A lone phenylalanine, the last residue of a helix, stands out in a site crowded with lysines and glutamates. It belongs to the inducible methylated-DNA--protein-cysteine methyltransferase of Finegoldia, the target here for an antibody Fv. All structures and effects described come from computational prediction, and real binding could differ.

The target sequence: MRDIYKSKIGNILIESDGENITKCEFTDFFVEQGNDEIIEQCKRYLDDYFSGKITGQFDNILIDKSDYTTKILKLVCEIPYGMTATYTDIKEKYEEIFNVKTSARAVGRAIGSNDLMILVPCHRVIGKNNTLTGYKFGIEKKKYLLDLEKNNNLL

The starting heavy and light chains: VH: EVQLVQSGAEVKKPGSSVKVSCKASGGFFSKHVISWVRQAPGQGLEWMGGIYPILRYINYAQKFQGRVTITADESTSTAYMELSSLRSEDTAVYYCARNSLGSPSSYTASWGQGTLVTVSS VL: NFMLTQPHSVSESPGKTVTISCTRSSGNINVNYVYWYQQRPGSAPTTVIYRDDKRPSGVPDRFSGSIDSSSNSASLTISGLKTEDEADYYCQSAQDQNNQKVFGGGTKLTVL

This is the structural model for those sequences.
């Protein structure tokens, strides 16, 4: 099932397999709209998020990636609302848990492959010294999401 | 600095089970790996397994697979290691350990005081 | 699975330098980090080197770790030996595929 969520910063394609959200990403394309219960739950979550409510993790997601990428994206999910981490922070946490060497570049590639934007909060991963170093859908959208969270994390 | 405080010494019969606790002081319990290591008398260190509580990543040493169960209780900041079907060769001091990476120039490692488990027939 | 082989014992005089080796039997030493632990008699271990060559806060800079890819080994070097350095030393690494962690057999350091 597929549907479009209209946000202030663009249309978001939502895909579901009937049990989990499998895609959540900005799109310029028109898609034939469908509906199921998980898509409706995701839309309510996005309503809360874009309204400035402090949101937690959306539970019904499927990360269909390599074992490495899935582990990296699950660590990204640990970054709280309104907070950030660097690519090196994620690298070091991965290495602590699995005792396997990786690199900030490999971590960056894994994060860049995320199909579940906002639900897996890759926009919260930033470069050294708080630099915005990339986002699959453009730095402007990344800055918007970070500013939204910062403004609502203050109280 | 995190302190790890383990449960007291135990004397067990062969074929029974033991459950050792490891209570962490300080915050952020669920976002750190807790490892279990044992040391038989006069012997070296032996890794038993570990847990990353928030994601429930649990890894057991192959030698202990099927006999060891590692759990964590986030509400009490306590990790547990249970070893079943005890044998005399399971007599050892059992340690928990926690590694902590801070931003970006700090690293701390804490070891519990150890728990002596004696298995005697 | 693999083994980490350490010398059973080493000794050296105060003020001198000692190196303890840790040789990996299979797989590449560089793929996984090596850790070093110190254990004094009757005490729990403490970490003296993490991630090949880094020192936790409070560990003197006379402790250093290194990796030698050509011999598939790690080394702990202690310079300016002090009598309080007399302890057992263990290396540790992991196997990539199943994240199995392995300790070396341990090395008894005697400071004479």
């Amino acid at each position: 099932m597929r549907d479009i969520y209209k946000s202030k910063i663009g249309n978001i394609l939502i895909e579901s397999d009937g049990e989990n959200i499998t895609k959540c990403e900005f799109t310029d394309f028109f898609v034939e709209q469908g509906n199921d219960e998980i898509i409706e739950q995701c839309k309510r979550y996005l309503d809360d998020y874009f309204s400035g409510k402090i949101t937690g993790q959306f539970d019904n997601i499927l990360i269909d990636k390599s074992d490495y990428t899935t582990k990296i994206l699950k660590l990204v999910c640990e970054i709280p609302y309104g907070m950030t981490a660097t690519y090196t922070d994620i690298k070091e946490k991965y290495e602590e848990i699995f005792n396997v060497k990786t690199s900030a570049r490999a971590v960056g590639r894994a994060i860049g492959s995320n199909d579940l934007m906002i639900l897996v909060p890759c926009h919260r991963v930033i470069g050294k010294n708080n630099t915005l170093t990339g986002y699959k859908f453009g730095i402007e959208k990344k800055k918007y999401l970070l500013d939204l969270e910062k403004n609502n994390n203050l109280l | 600095e995190v302190q790890l405080v383990q449960s007291g010494a135990e004397v067990k019969k062969p074929g029974s089970s033991v459950k050792v606790s490891c209570k962490a002081s300080g915050g952020f319990f669920s976002k750190h790996v807790i490892s279990w290591v044992r040391q038989a008398p006069g012997q070296g260190l032996e890794w038993m397994g570990g847990i990353y509580p928030i994601l429930r990543y649990i890894n057991y040493a192959q030698k202990f697979q099927g006999r060891v169960t590692i759990t964590a209780d986030e509400s009490t900041s306590t990790a547990y290691m249970e070893l079943s079907s005890l044998r005399s060769e399971d007599t050892a001091v059992y340690y928990c350990a926690r590694n902590s990476l801070g931003s970006p120039s700090s690293y701390t490692a804490s070891w519990g005081q150890g728990t002596l488990v004696t298995v005697s027939s | 699975n693999f083994m980490l082989t350490q010398p059973h014992s080493v000794s050296e005089s105060p003020g001198k330098t000692v190196t303890i080796s840790c040789t990996r039997s299979s797989g590449n030493i560089n793929v996984n980090y090596v850790y070093w632990y110190q254990q004094r008699p009757g005490s729990a271990p403490t970490t003296v080197i993490y991630r090949d060559d880094k020192r936790p806060s409070g560990v003197p800079d006379r402790f250093s770790g290194s990796i030698d890819s050509s011999s598939n080994s790690a080394s702990l070097t202690i310079s300016g030996l002090k009598t309080e350095d007399e302890a057992d030393y263990y290396c540790q690494s992991a196997q990539d595929q199943n994240n199995q962690k392995v300790f070396g057999g341990g090395t008894k350091l005697t400071v004479l």

Residues are numbered sequentially along each chain, and the antibody's are marked heavy or light.

## Two tyrosines

What happens with heavy Tyr52Met and light Tyr33Val? Heavy Tyr52, in CDR-H2, hydrogen-bonds to target Glu78 and rests against it, Lys93 and Ile97. Light Tyr33, in CDR-L1, hydrogen-bonds to target Glu95 and lies against it and Lys101.

The mutant scores far below the starting design and is dropped. It cannot be placed reliably on the target, perhaps because neither replacement offers a ring or a hydroxyl.

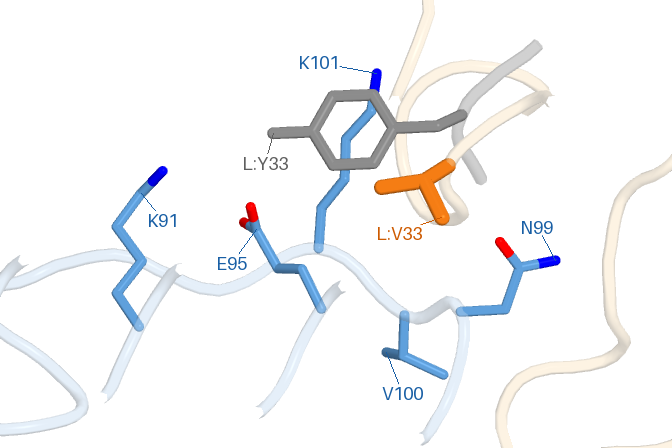
Light Tyr33Val, with the old side chain in gray, the new one in orange and target residues including Glu95 and Lys101 in blue. In every panel, a dashed line is a polar contact in that particular model; the discussion ignores those that don't recur across predictions.

## Serine and tryptophan

How does heavy Tyr52Ser fare alongside light Asp52Trp? The first shortens the side chain at target Glu78, and the second replaces a CDR-L2 aspartate that forms a salt bridge with target Lys101.

Predicted binding is much weaker, so the starting design stays. Again no dependable complex emerges. Serine is probably too short to stand in for tyrosine, and tryptophan has no charge to offer the lysine.

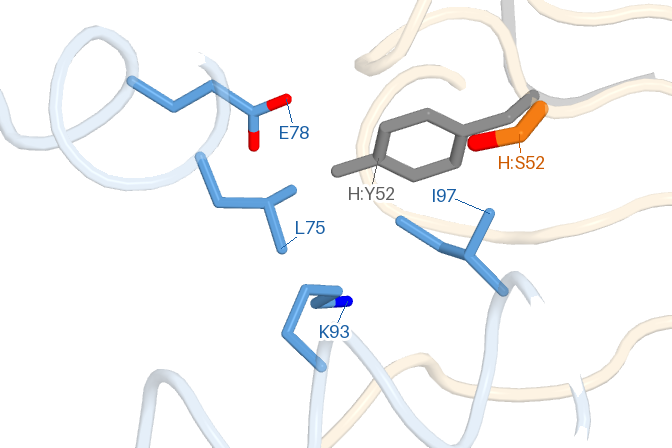
Heavy Tyr52Ser, laid onto the earlier design's pose beside target Glu78, Lys93 and Ile97.

## Larger side chains in two light loops

What do light Val31Arg and light Asn99Tyr do together? The CDR-L1 valine shares a backbone-to-backbone hydrogen bond with target Lys101, while the CDR-L3 asparagine leans on target Phe98.

The predicted effect is strongly positive, making this the best design so far. Light Tyr99 hydrogen-bonds to target Asp67 and nestles against Lys71, Phe98 and Val100, while the arginine keeps the backbone bond. Nearby, light Tyr33 gains a backbone hydrogen bond to target Asn99, and light Asp96 eases off target Val100. The new tyrosine's reach is the likeliest explanation, though neither substitution is tested alone.

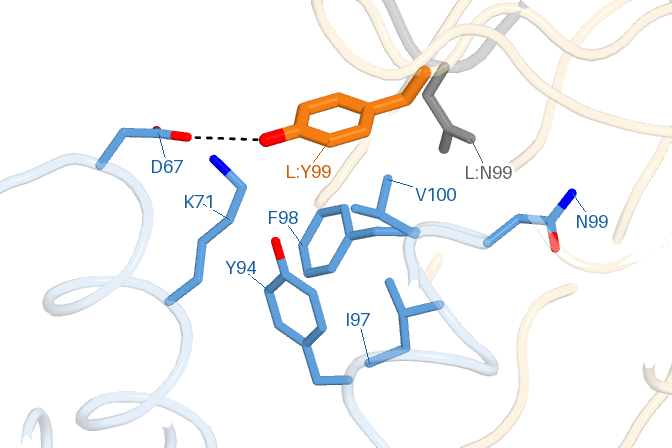
Light Asn99Tyr among target Asp67, Lys71, Phe98 and Val100.

## Along CDR-H3

Do heavy Ser100Asn and heavy Tyr107Gly make a difference? The serine only grazes target Glu96, and the tyrosine has no lasting contact with the target.

This mutant scores below the best design so far and is set aside. The asparagine holds no contact, the glycine just brushes target Glu96, and heavy Leu55 slips off target Glu78. The original pair may help shape the loop.

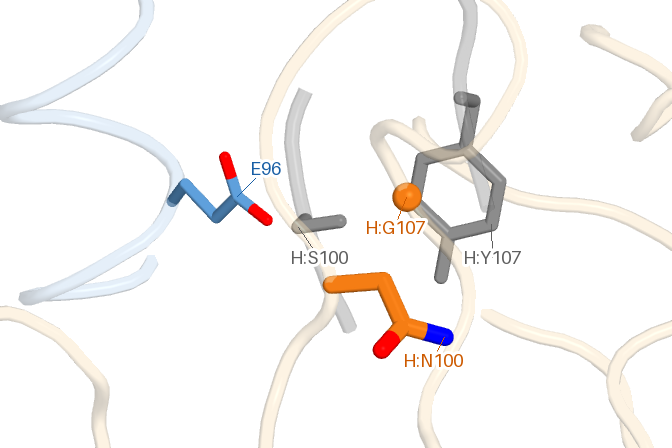
Heavy Ser100Asn and Tyr107Gly near target Glu96.

## A shift in charge

What follows from heavy Gly102Arg and light Asp96Ser? The CDR-H3 glycine makes no consistent contact, and the CDR-L3 aspartate hardly reaches target Val100.

Predicted binding is stronger, and both substitutions are kept. Light Ser96 settles against target Val100, a nonpolar neighbor that may tolerate a neutral side chain more easily than an acid. The arginine finds no fixed partner, but its charge could suit a loop near target Glu92 and Glu96.

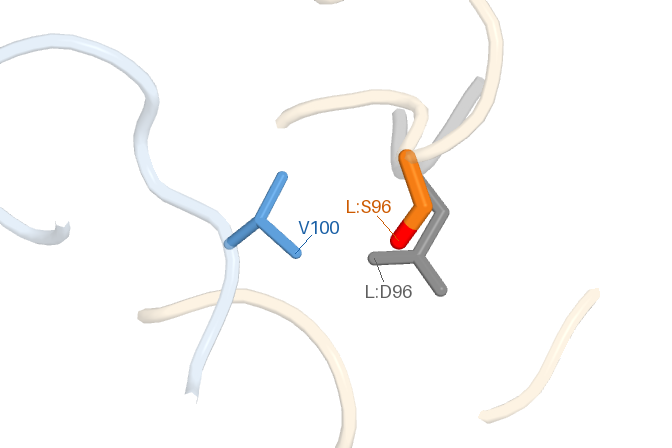
Light Asp96Ser beside target Val100.

## Two glycines

How does the interface respond to heavy Ile54Gly and light Asn30Gly? The CDR-H2 isoleucine presses on target Glu78, and the CDR-L1 asparagine has a backbone hydrogen bond to target Lys101.

The pair scores above the best design so far and is carried forward. Light Gly30 keeps that bond, while heavy Gly54 scarcely meets target Glu78. Heavy Lys31 trades its hydrogen bond to that glutamate's backbone for a salt bridge, and heavy Leu55 reaches target Leu75. Removing side chains may let the neighbors settle differently.

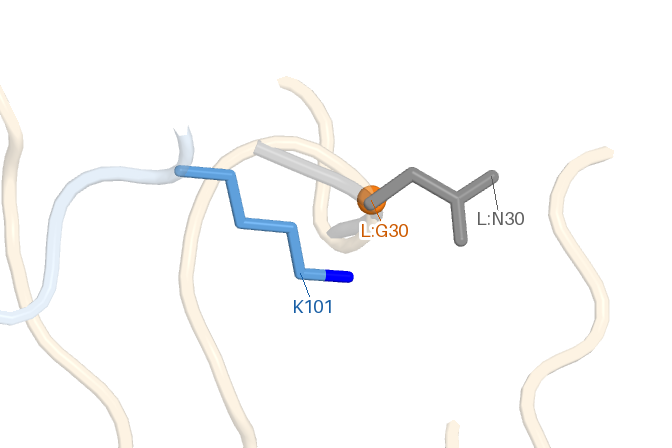
Light Asn30Gly next to target Lys101.

## Both third loops

What about heavy Pro104Tyr with light Ser93Thr? The CDR-H3 proline has no regular target partner, and the CDR-L3 serine only skims target Asn99.

Here the predicted effect is negative, and neither is kept. The contacts are essentially unchanged and do not explain the result.

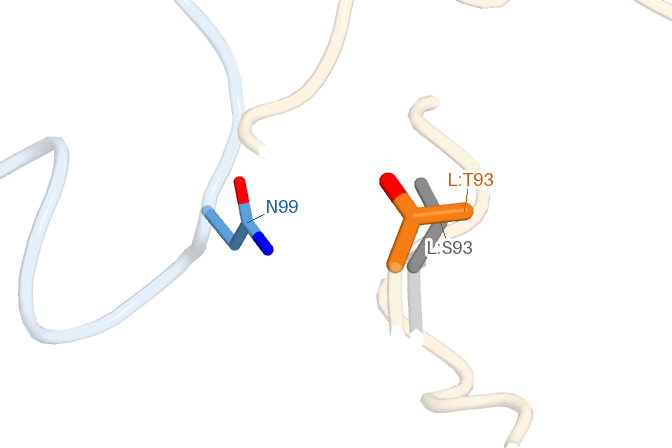
Light Ser93Thr near target Asn99.

## Two asparagines

What if light Gly30Asn and light Tyr99Asn restore two starting residues? The glycine has its backbone bond to target Lys101, and the tyrosine spans target Asp67, Lys71, Phe98 and Val100.

Predicted binding is far weaker, and the mutant is discarded. Light Asn30 keeps the backbone bond. Light Asn99 touches target Phe98 and hydrogen-bonds to the backbone of Ile97, but misses the tyrosine's other partners, which probably accounts for much of the drop.

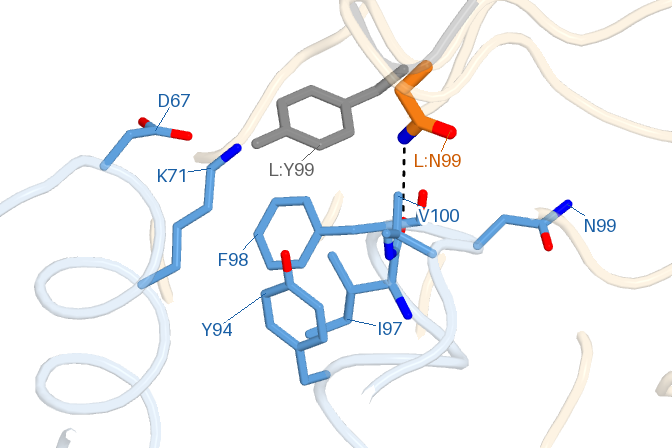
Light Tyr99Asn with target Asp67, Lys71, Ile97, Phe98 and Val100.

## Methionine and arginine

Where do heavy Val33Met and light Tyr99Arg lead? The CDR-H1 valine sits on target Ile97, while the tyrosine bonds to target Asp67 and covers the patch around Phe98.

The mutant scores far below the best design so far, which stands. The arginine forms a salt bridge with target Asp67 and still touches Phe98, but brings its positive charge close to Lys71. The methionine makes only glancing contact with target Ile97, and light Arg31 loses its backbone bond to target Lys101. Repulsion and poorer packing may both contribute.

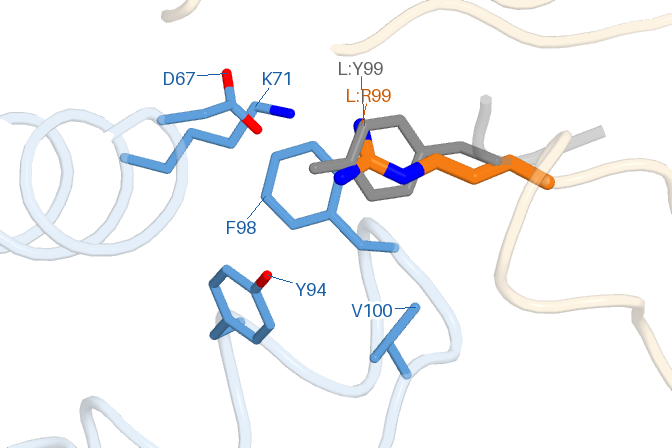
Light Tyr99Arg with target Asp67, Lys71 and Phe98.

## Neighbors in CDR-L1

Do light Gly30Asn and light Arg31Ser matter? Both existing residues hold target Lys101 through backbone hydrogen bonds.

Their predicted effect is negative, so they are left behind. Both bonds survive, while heavy His32 gains a hydrogen bond to target Glu96 and heavy Tyr57 loses contact with target Ile97. The local contacts give no clear reason, though glycine's flexibility or arginine's charge could be involved.

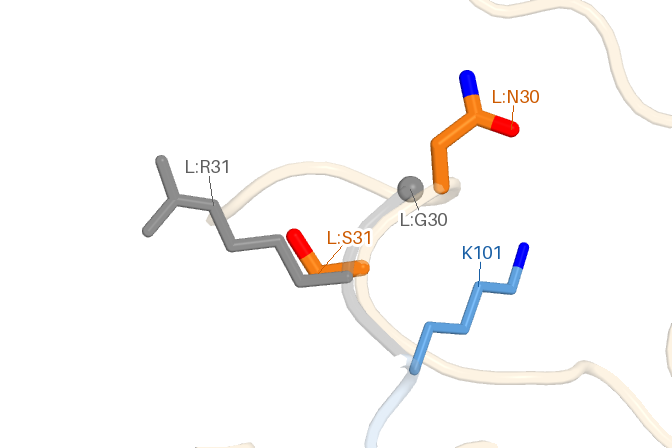
Light Gly30Asn and Arg31Ser beside target Lys101.

## Lysine and tyrosine

How do light Arg51Lys and light Ser96Tyr compare with the residues they replace? The CDR-L2 arginine forms a salt bridge with target Glu95 and hydrogen-bonds to the backbone of Glu92. The serine lies against target Val100.

Predicted binding is weaker, and the best design so far is unchanged. Lysine keeps the salt bridge but loses the backbone bond, while tyrosine still meets target Val100. Arginine's branched tip may serve two partners more readily, although the bulkier tyrosine could also be responsible.

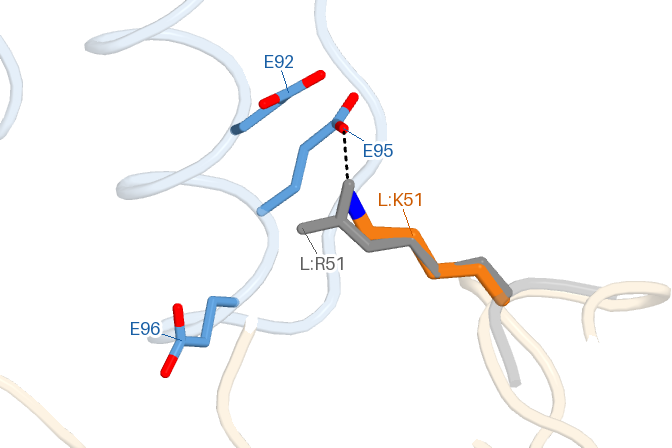
Light Arg51Lys with target Glu92, Glu95 and Glu96.

## Facing the glutamates

What comes of heavy Leu101Trp and light Tyr33Lys? The CDR-H3 leucine rests on target Glu92. The tyrosine lies against target Glu95 and Lys101, hydrogen-bonding to the former, and has a backbone bond to target Asn99.

The predicted effect is strongly negative, and both are rejected. Tryptophan touches target Asp89 as well as Glu92. Lysine keeps the backbone bond and forms a salt bridge with target Glu95, but sits close to the like-charged Lys101. A neutral ring probably suits this pair of opposite charges better.

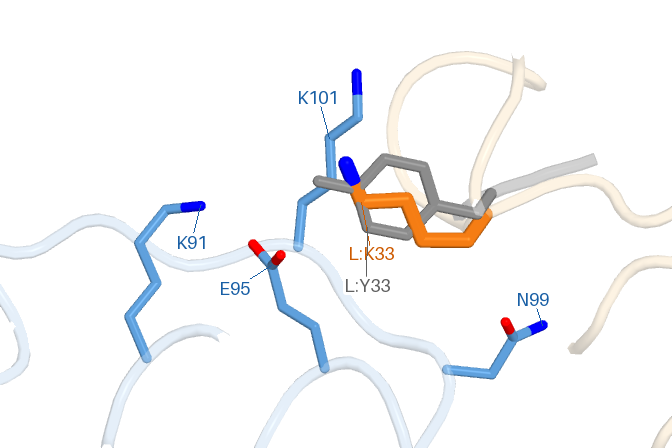
Light Tyr33Lys among target Glu95, Asn99 and Lys101.

## Methionine and histidine

What happens when heavy Tyr52Met is paired with heavy Leu101His? The tyrosine contacts target Glu78, Lys93 and Ile97, and the leucine contacts target Glu92.

This mutant scores far below the best design so far and goes no further. Its position on the target is uncertain, as with every mutant lacking heavy Tyr52. That pattern suggests the tyrosine is an anchor, though a second substitution accompanies its loss each time.

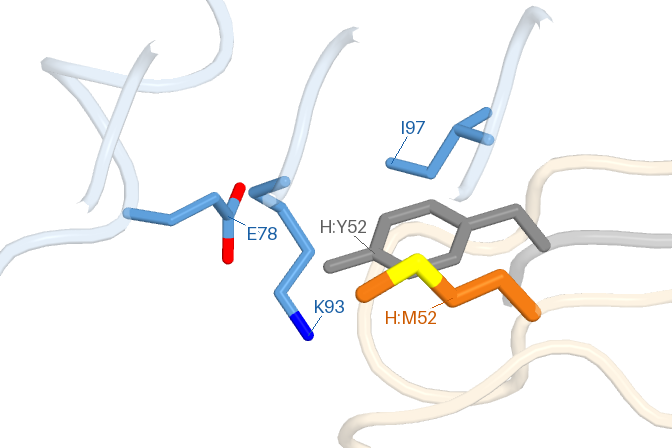
Heavy Tyr52Met with target Glu78, Lys93 and Ile97.

## Arginine and isoleucine

How do light Tyr35Arg and light Tyr99Ile play out? Light Tyr35, in CDR-L1, only brushes target Asn99, whereas light Tyr99 stretches from target Phe98 to Asp67.

Predicted binding is much weaker, so both tyrosines stay. The arginine gains a salt bridge with target Glu96, but the isoleucine retains only target Phe98. Light Tyr33 also loses its backbone bond to target Asn99, and light Ser96 lets go of target Val100. A hydrophobic side chain alone seems insufficient at light position 99.

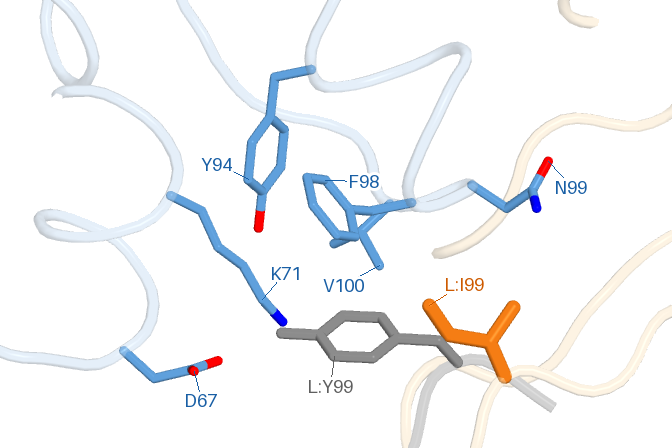
Light Tyr99Ile with target Asp67, Lys71, Phe98 and Val100.

## A moved branch and an added charge

What do heavy Leu55Ile and heavy Pro104Arg bring? The CDR-H2 leucine lies across target Lys74, Leu75 and Glu78, while the proline has no persistent contact.

The mutant scores above the best design so far and replaces it. Isoleucine touches the same residues and arginine finds no stable partner, so the contacts leave the cause open. A subtly better fit or longer-range attraction to the target's glutamates is possible.

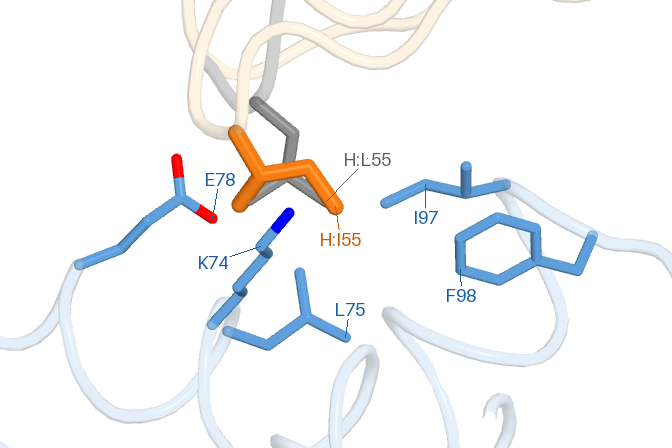
Heavy Leu55Ile against target Lys74, Leu75 and Glu78.

## What the predictions favor

That mutant is the best overall and scores far above the start. It carries heavy Ile54Gly, Leu55Ile, Gly102Arg and Pro104Arg, plus light Asn30Gly, Val31Arg, Asp96Ser and Asn99Tyr.

Its sequences: VH: EVQLVQSGAEVKKPGSSVKVSCKASGGFFSKHVISWVRQAPGQGLEWMGGIYPGIRYINYAQKFQGRVTITADESTSTAYMELSSLRSEDTAVYYCARNSLRSRSSYTASWGQGTLVTVSS VL: NFMLTQPHSVSESPGKTVTISCTRSSGNIGRNYVYWYQQRPGSAPTTVIYRDDKRPSGVPDRFSGSIDSSSNSASLTISGLKTEDEADYYCQSAQSQNYQKVFGGGTKLTVL

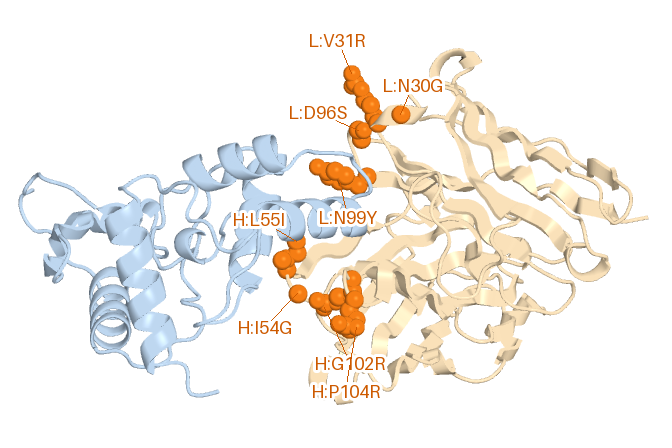
The whole final complex, with the target in pale blue, the antibody in pale orange and side chains that differ from the start as orange spheres.

Since substitutions come in pairs, preferences at single positions are inferences. Above all, the predictions favor tyrosines that combine ring packing with a hydrogen bond to an acid: heavy Tyr52 at target Glu78, light Tyr33 at target Glu95, and light Tyr99 reaching past target Phe98 to Asp67.

Around these, they favor aliphatic packing from heavy Val33, Ile55 and Leu101, with light Arg51 bonding to the target backbone and light Asp52 paired with target Lys101. Small residues suit heavy position 54 and light positions 30 and 96, while arginine suits light position 31 and heavy positions 102 and 104.

They disfavor losing any of those three tyrosines, or placing a positive charge beside target Lys71 or Lys101. Acids and lysines sit side by side on this surface, so a new salt bridge can come with repulsion and weaker predicted binding.